User: The target is an ABC-type transport auxiliary lipoprotein component domain-containing protein from Succinatimonas, and the binder is a 68-residue minibinder.

Target sequence: MIKFYITLICAILTFGCTSSNEQRYSLVEDLSISAVSENLYKVNLNISGVSDSGGIILQTSEVTVNEALSNRWSFDLGDQLTVLLKDALYKNKVSTDYSFDVLVYRFQGSYLGEAQAAALFVVKNKNDKIILNKDFTAVKDLTKDGYAELVLKLKEAWQDITLKAIDSLP

Starting design: SPLPEGPPPLKELAEFAEENGVEMEDILAIFEELGVPVHPDDPDTPIVMNKETLERFDEELEELVENN

The two are predicted to dock like this:
């Protein structure tokens, strides 16, 4: 049984030089992202369920998730999401006096052909009063196959969540 | 055996193939036909497919099993 699988895998891999392909993906390669926004906004963002190896997460059944070993974020996902959030706050002229505590509890592809994002936003004003305490979700259908499309749809889902949170601010 | 839930890793498809008496090379040919990128040197990584591709994959896989 195991010997048959090893033989089959070896046969598949013998069509030339074997190589491993690792791809790294970035949400923040957009040159329009404002560098000044990084110093204007107070954002503390945490992600639950992210692996230490930085692989992209897929929900593979109703109750299972898996990390893609060959498809990784180019750098810390939390930092990338923070960069995007601060850029959106800047471009929408959100008060720089607000503080954002964000828990991202879903950021994954799924067995349903979807990109899924969900985050809890707790926002306080300059007097330390909570002005938003709400979770937001976004689901994007993949329009084609592969991890590059998944990453693009995850970025769109994060943009939707960000805009929903901004629209919910006083 | 029921069809595997998508997106399945190649390891699960190899188990499915053995259970149903189909060749793994024929399953890999379905991915090639559909234009789905796969990584044969990483059998544990789930394969990302959109909803339309998942439906086509399920149809082709069911046909493969029925014709065997």
């Amino acid at each position: 049984m195991i010997k048959f699988y090893i033989t089959l895998i070896c046969a598949i891999l013998t069509f030339g030089c074997t190589s491993s392909n690792e791809q790294r993906y970035s949400l923040v390669e957009d040159l329009s992202i404002s560098a000044v926004s990084e110093n204007l906004y107070k954002v503390n963002l945490n992600i639950s369920g992210v692996s230490d190896s930085g692989g992209i997460i897929l929900q593979t059944s109703e109750v299972t998730v898996n990390e893609a070993l060959s498809n990784r974020w180019s750098f810390d996902l939390g930092d990338q999401l923070t960069v995007l959030l601060k850029d959106a706050l800047y471009k929408n002229k959100v008060s720089t006096d607000y503080s954002f505590d964000v828990l991202v509890y879903r950021f994954q592809g799924s067995y349903l052909g979807e990109a899924q994002a969900a985050a809890l936003f707790v926002v306080k004003n300059k007097n330390d009063k909570i002005i938003l305490n709400k979770d937001f979700t976004a689901v994007k259908d993949l329009t084609k196959d592969g991890y590059a499309e998944l990453v693009l749809k995850l970025k769109e889902a994060w943009q939707d969540i960000t805009l929903k949170a901004i629209d919910s601010l006083p | 055996s029921p069809l595997p839930e998508g997106p399945p890793p190649l390891k699960e498809l190899a188990e499915f193939a053995e259970e149903n008496g189909v060749e793994m090379e024929d399953i890999l040919a379905i991915f090639e036909e559909l234009g789905v990128p796969v990584h044969p040197d990483d059998p544990d990584t789930p394969i990302v497919m959109n909803k339309e591709t998942l439906e086509r994959f399920d149809e082709e896989l069911e046909e493969l099993v029925e014709n065997n």

How does this design sit on the target?

Advisor: All structures and binding outcomes here are computer predictions, not measurements. Most of the contact comes from one binder loop and the start of helix 3. Binder P46 and V48 lie against target L58 and Y147, and V48 pairs its backbone with that of target G146. Binder N50 follows the target's L142 to D145 loop, K51 forms salt bridges with target E114 and D141, and T53 hydrogen bonds to target D145. Elsewhere, binder E5, P7 and D42 meet target S61, Y111 and S70, respectively.

User: What does N50->F do in that binder loop?

Advisor: It comes out far behind the starting design in the prediction. N50 rests against target L142, T143 and K144, and hydrogen bonds to the backbone of T143. With F50 there is no reliable placement of the binder, so the new contacts are unknown. A phenyl ring cannot replace the amide's hydrogen bond, which may matter in this version of the binder.

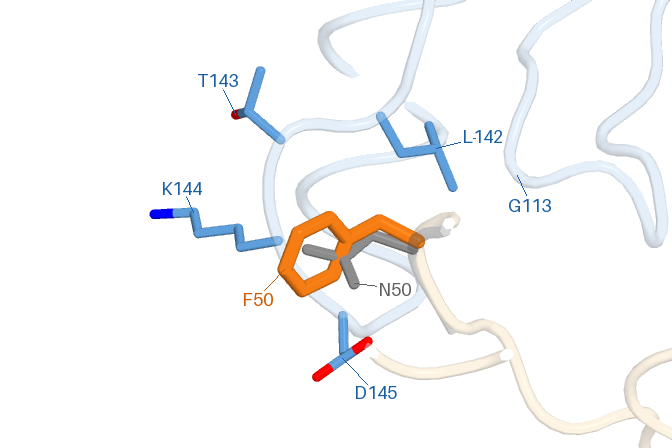
N50->F beside target L142, T143, K144 and D145, with the old side chain gray, the new one orange and target residues blue. Here and below, any dashes link polar atoms that lie close in one sampled model; the discussion ignores those that don't recur across predictions.

User: What about E5->Q, near the binder's N terminus?

Advisor: This mutant is about level with the start, which remains the running best. Glutamate and glutamine both lean on target S61, so that contact seems not to need a negative charge.

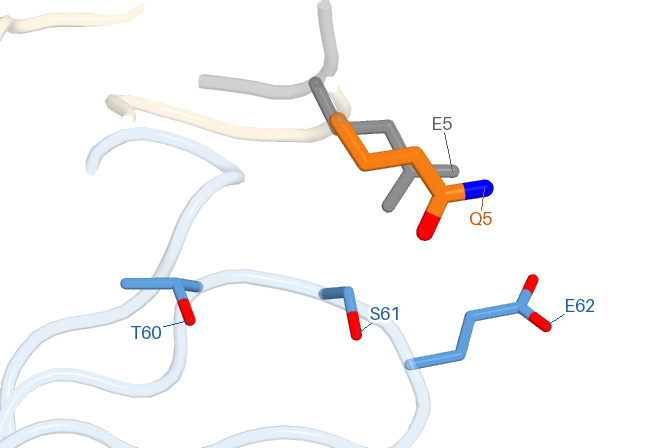
E5->Q with target T60, S61 and E62.

User: And the two loop changes V36->S/V48->A?

Advisor: Together they fall behind in the prediction. Binder S36 stays against target D145 and adds a hydrogen bond to it, while binder P37 and M49 also come into contact with D145. A48 keeps the backbone bond to target G146 but no longer reaches target L58 or L150. Losing that hydrophobic contact is a plausible cost, though the two changes cannot be separated here.

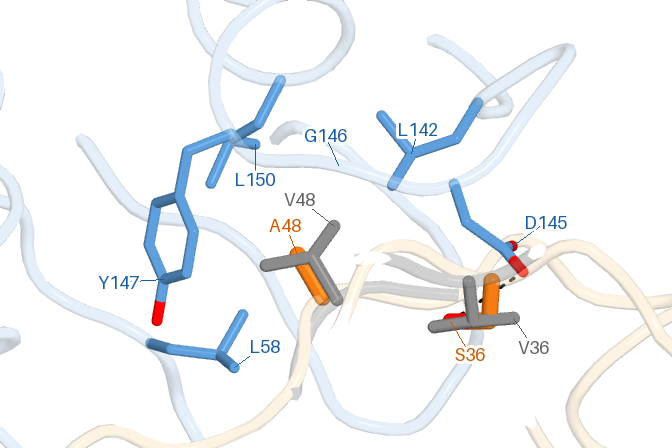
V36->S/V48->A with target L58, D145, G146, Y147 and L150.

User: How does T53->S, in helix 3, fare?

Advisor: It comes out ahead in the prediction and becomes the running best. Serine keeps the hydrogen bond to target D145 without pressing against it as threonine does. Binder P37 now settles on target D145 and G146, while binder T45 leaves target A68. Removing the methyl group may let the binder fit more comfortably around D145.

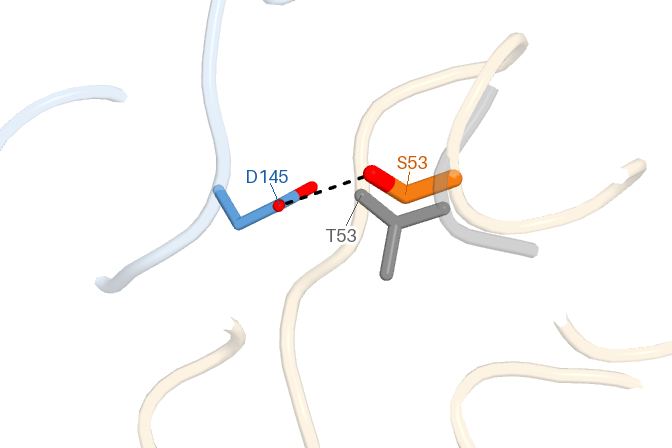
T53->S beside target D145.

User: With S53 carried forward, what does V48->L do?

Advisor: The prediction puts it behind the running best. Leucine keeps the backbone bond to target G146 and the contacts with Y147 and L150, but trades target L58 for L142. Binder P46 also loses its fit against target T60 and A68, as does binder D42 against target S70. The longer side chain may push the neighbouring loop out of place, suggesting that shape matters here as well as hydrophobicity.

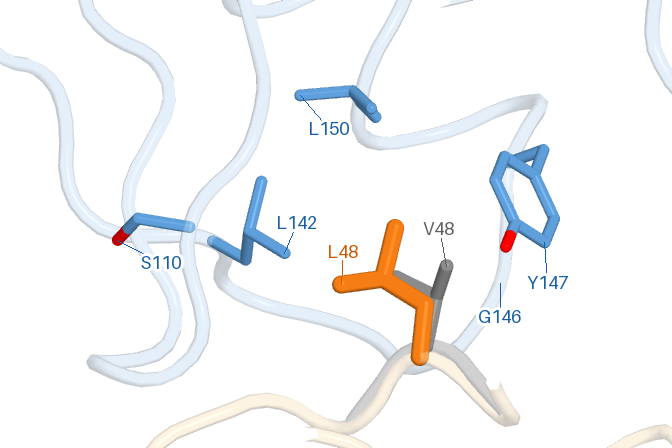
V48->L with target L142, G146, Y147 and L150, the old binder overlaid on the new pose.

User: What happens with K51->R in helix 3?

Advisor: It roughly ties, so K51 stays. Arginine preserves the salt bridges to target E114 and D141, and replaces lysine's packing against target L112 with a hydrogen bond to that residue's backbone. Either long, positive side chain appears to suit this acidic patch.

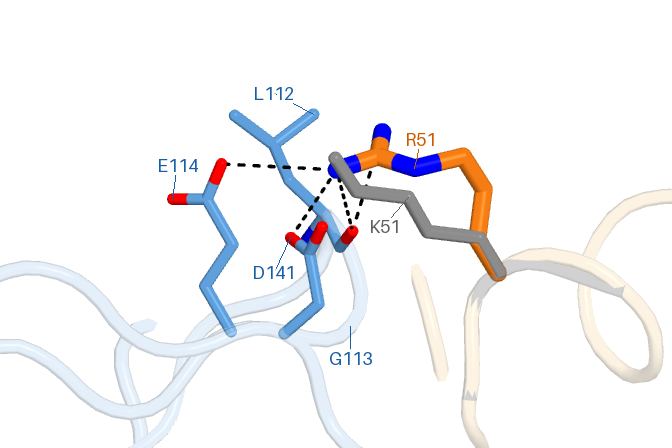
K51->R with target L112, E114 and D141.

User: And K51->E?

Advisor: That mutant comes out behind in the prediction. Both salt bridges disappear, and E51 only grazes target L112 and G113. A carboxylate would be repelled by target E114 and D141. Taken with the arginine result, this points to positive charge as the useful feature.

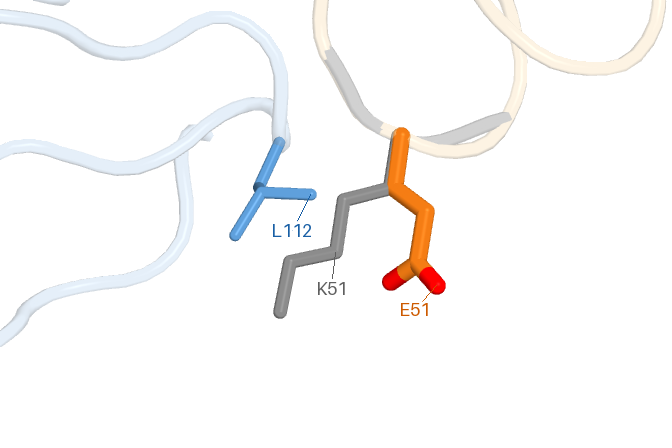
K51->E near target L112, the old binder overlaid on the new pose.

User: What about the loop change P37->Y?

Advisor: It trails the running best in the prediction. Proline sits against target D145 and G146, whereas tyrosine finds no lasting contact. The compact proline ring probably fits this spot better, and its restricted backbone may help shape the binder's loop.

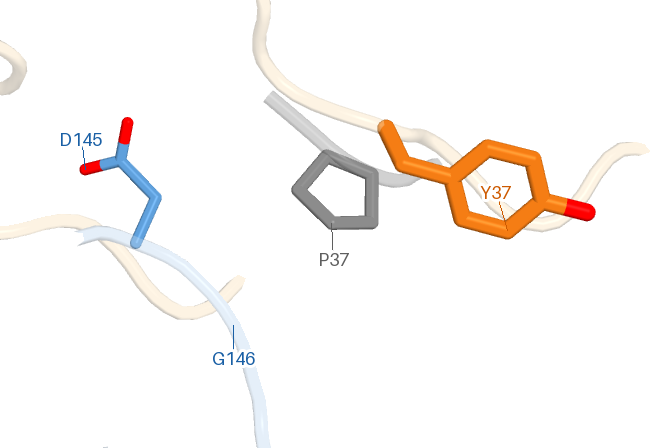
P37->Y with target D145 and G146.

User: What does reversing the charge with E5->K do?

Advisor: The prediction is essentially unchanged. In the running best, E5 only brushes target T60 and S61, and K5 just brushes T60. Such light contact with uncharged residues gives little reason to prefer either charge.

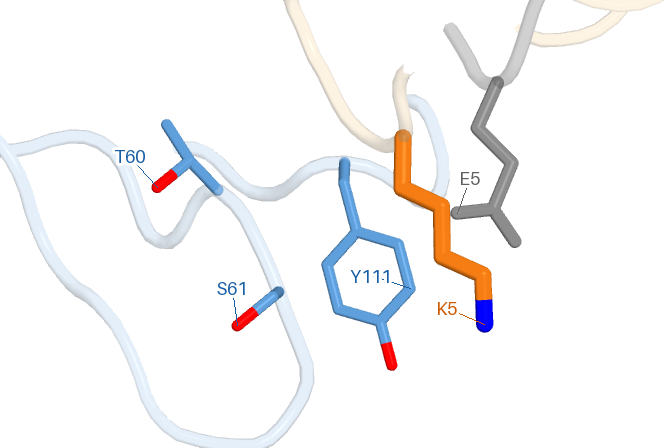
E5->K with target T60, S61 and Y111.

User: How does the loop pair D41->P/D42->V do?

Advisor: It lands behind in the prediction. Binder D41 only skims target S19 and N21, but D42 lies against target S70 and hydrogen bonds to it. Neither replacement holds a contact. Binder H39 gains a backbone hydrogen bond to target N71 and binder P40 meets S70, while binder T45 comes off target Y147. The lost S70 bond or a loop reshaped by proline could be responsible, and the pair does not distinguish them.

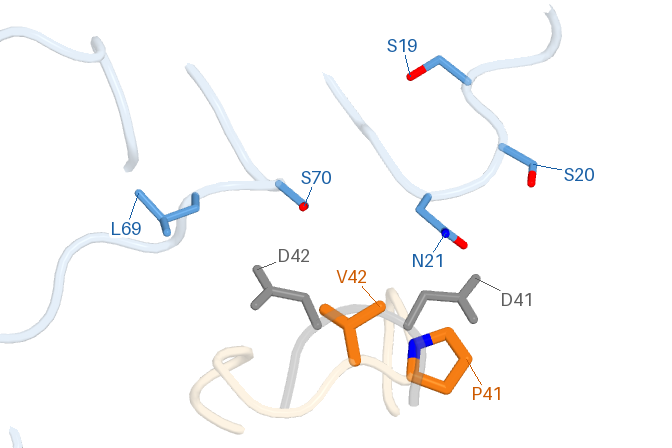
D41->P/D42->V with target S19, N21 and S70.

User: And E15->V, in helix 1?

Advisor: It comes out about even with the running best. Neither side chain has a stable contact with the target, which fits the lack of effect.

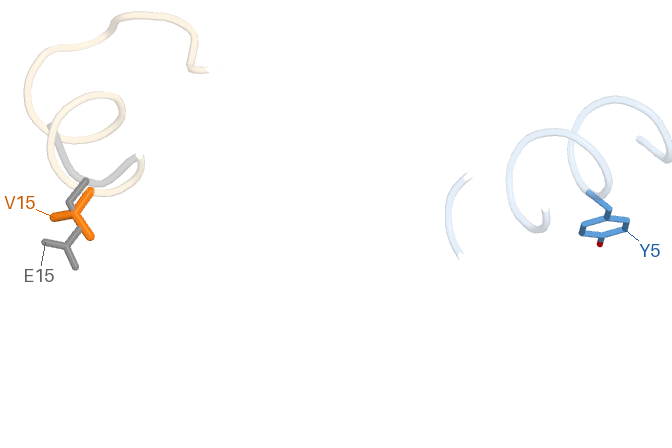
E15->V with target Y5.

User: What does L54->V do in helix 3?

Advisor: In the prediction, this mutant falls behind. Leucine rests on target L112, while the shorter valine scarcely reaches Y111, L112 and G113. Binder K51 slips from target L112 to G113, and binder P37 and D42 lose their packing against target G146 and S70, respectively. Leucine's reach may help seat the helix, and valine is also generally less favorable within helices.

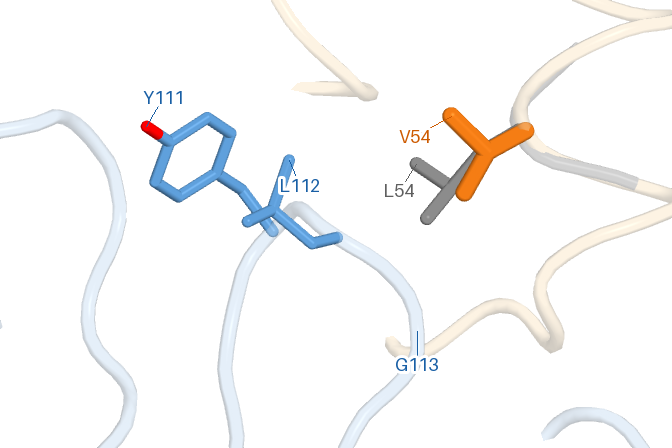
L54->V with target Y111, L112 and G113, the old binder overlaid on the new pose.

User: What about an aromatic ring, with E5->F?

Advisor: It is neither ahead nor behind to any real degree. F5 makes only glancing contact with target T60, much as E5 does with T60 and S61. Acidic, neutral, basic and aromatic side chains all fare alike here, and E5 stays.

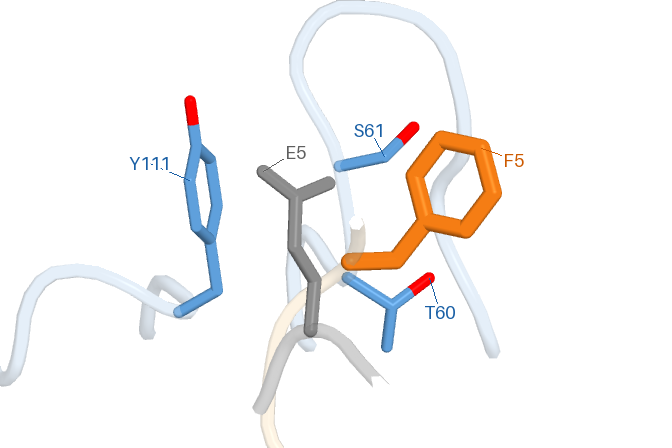
E5->F with target T60, S61 and Y111.

User: And P7->N, in the same loop?

Advisor: This change moves ahead in the prediction and joins S53 in the running best. Proline lies against target T60 and Y111, whereas asparagine lightly touches L58, Q59, T60, S110 and Y111. Those faint contacts do not explain the gain. A freer backbone or a polar group near polar neighbours might help, but that is conjecture.

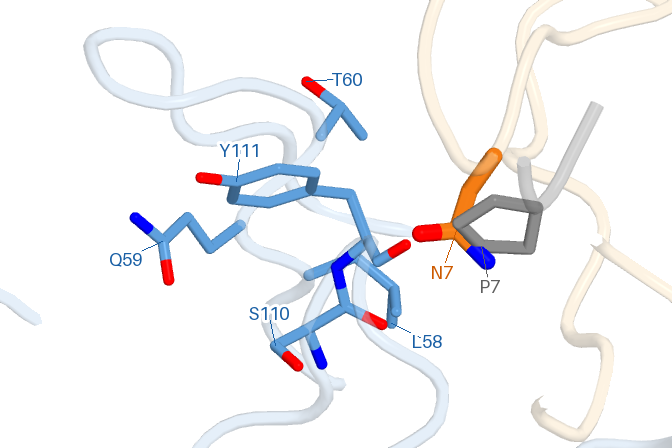
P7->N with target L58, Q59, T60, S110 and Y111.

User: How does L34->R/S53->R, in helices 2 and 3, compare?

Advisor: It comes out behind in the prediction. Binder L34 has only a faint contact with target D145, and R34 has no lasting one. R53 replaces serine's hydrogen bond with a salt bridge and packing against D145, and the binder shifts. Its P37 leaves target D145 and G146, and its H39 moves from target Y147 to N21. Binder P9 meets target T60, and binder D44 gains a backbone hydrogen bond to target N66. Crowding near D145 would fit serine's advantage over threonine, though neither arginine is tested alone.

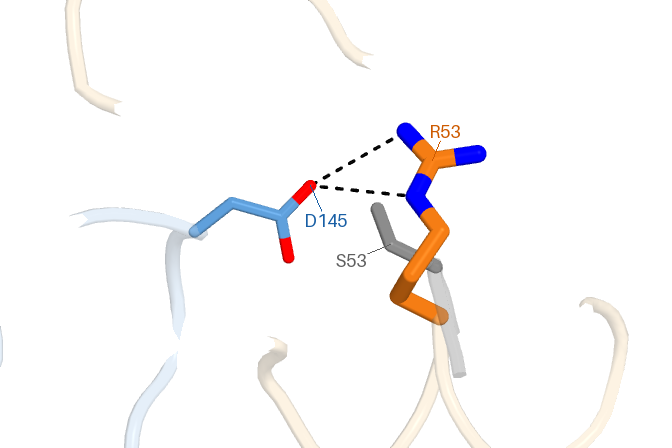
S53->R beside target D145.

User: What about L28->M, in helix 2?

Advisor: The mutant draws about level, and L28 stays. Neither leucine nor methionine engages the target consistently, and one hydrophobic side chain replaces another of similar size.

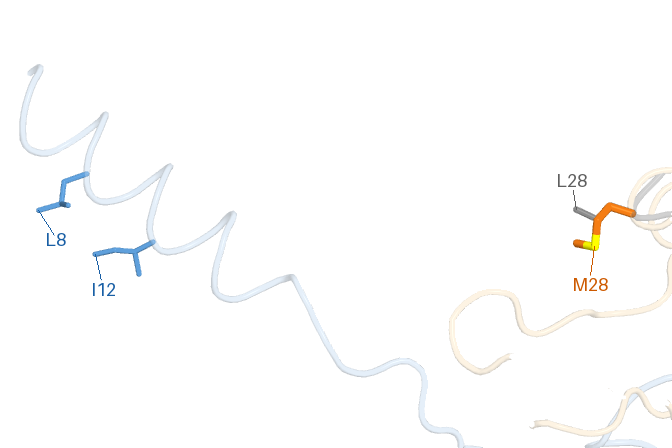
L28->M with target L8 and I12.

User: And the loop changes H39->N/N50->F?

Advisor: The pair comes out ahead in the prediction and becomes the running best. H39 rests on target Y147, while N39 only grazes target N21. F50 gives up asparagine's hydrogen bond to target T143, but lies along L142, T143, K144 and now D145, keeping its backbone bond to D145. Binder N7 settles against target T60, while binder P37, D42 and K51 lose packing against target G146, S70 and D141, respectively.

The ring's broad surface may make up for the lost bond. Yet N50->F alone falls far behind on the starting design, so its effect seems to depend on context. N39, S53 and N7 all differ from that earlier mutant, and neither change in this pair can take the credit alone.

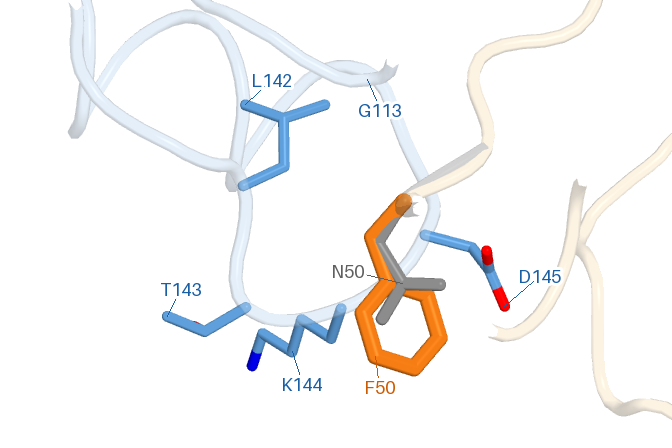
N50->F with target L142, T143, K144 and D145.

User: Which design is best overall?

Advisor: It is the one carrying P7->N/H39->N/N50->F/T53->S, which comes out far ahead of the start in the prediction and has a confidently modelled interface. In that complex, binder N7 also hydrogen bonds to the backbone of target Y111, and binder K51 retains both salt bridges.

Final design: SPLPEGNPPLKELAEFAEENGVEMEDILAIFEELGVPVNPDDPDTPIVMFKESLERFDEELEELVENN

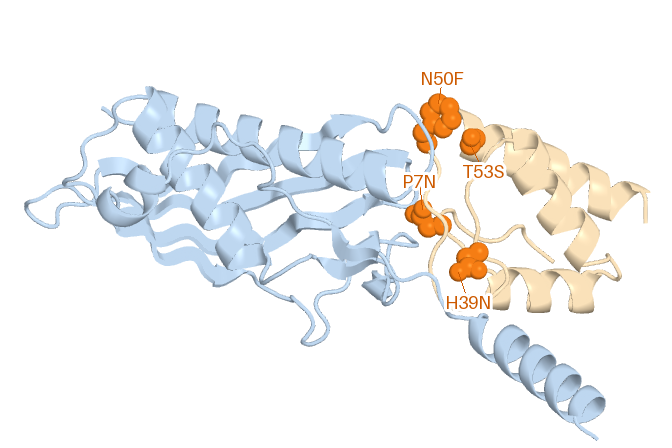
The whole final complex, with the target pale blue, the binder pale orange and the side chains of P7->N/H39->N/N50->F/T53->S as orange spheres.

User: What does this target want from a binder?

Advisor: The predictions favor a loop fitted closely to the target's L58, Y147 and L150 patch, with binder P46 beside a valine at 48 whose backbone pairs with target G146. In helix 3, they favor lysine or arginine at 51 for target E114 and D141, a small hydroxyl side chain at 53 for target D145, and leucine at 54 for target L112. Compact P37 suits the surface at target D145, and asparagine is preferred to proline at binder position 7. Binder D42 supplies a hydrogen bond to target S70, though its value is not isolated. Phenylalanine at 50 is supported only alongside N7, N39 and S53.

They argue against negative charge at binder position 51, leucine at 48, valine at 54 and tyrosine at 37. The pairs V36->S/V48->A, D41->P/D42->V and L34->R/S53->R are also disfavored. The changes tried at binder positions 5, 15 and 28, which have little or no contact, leave predicted binding about the same.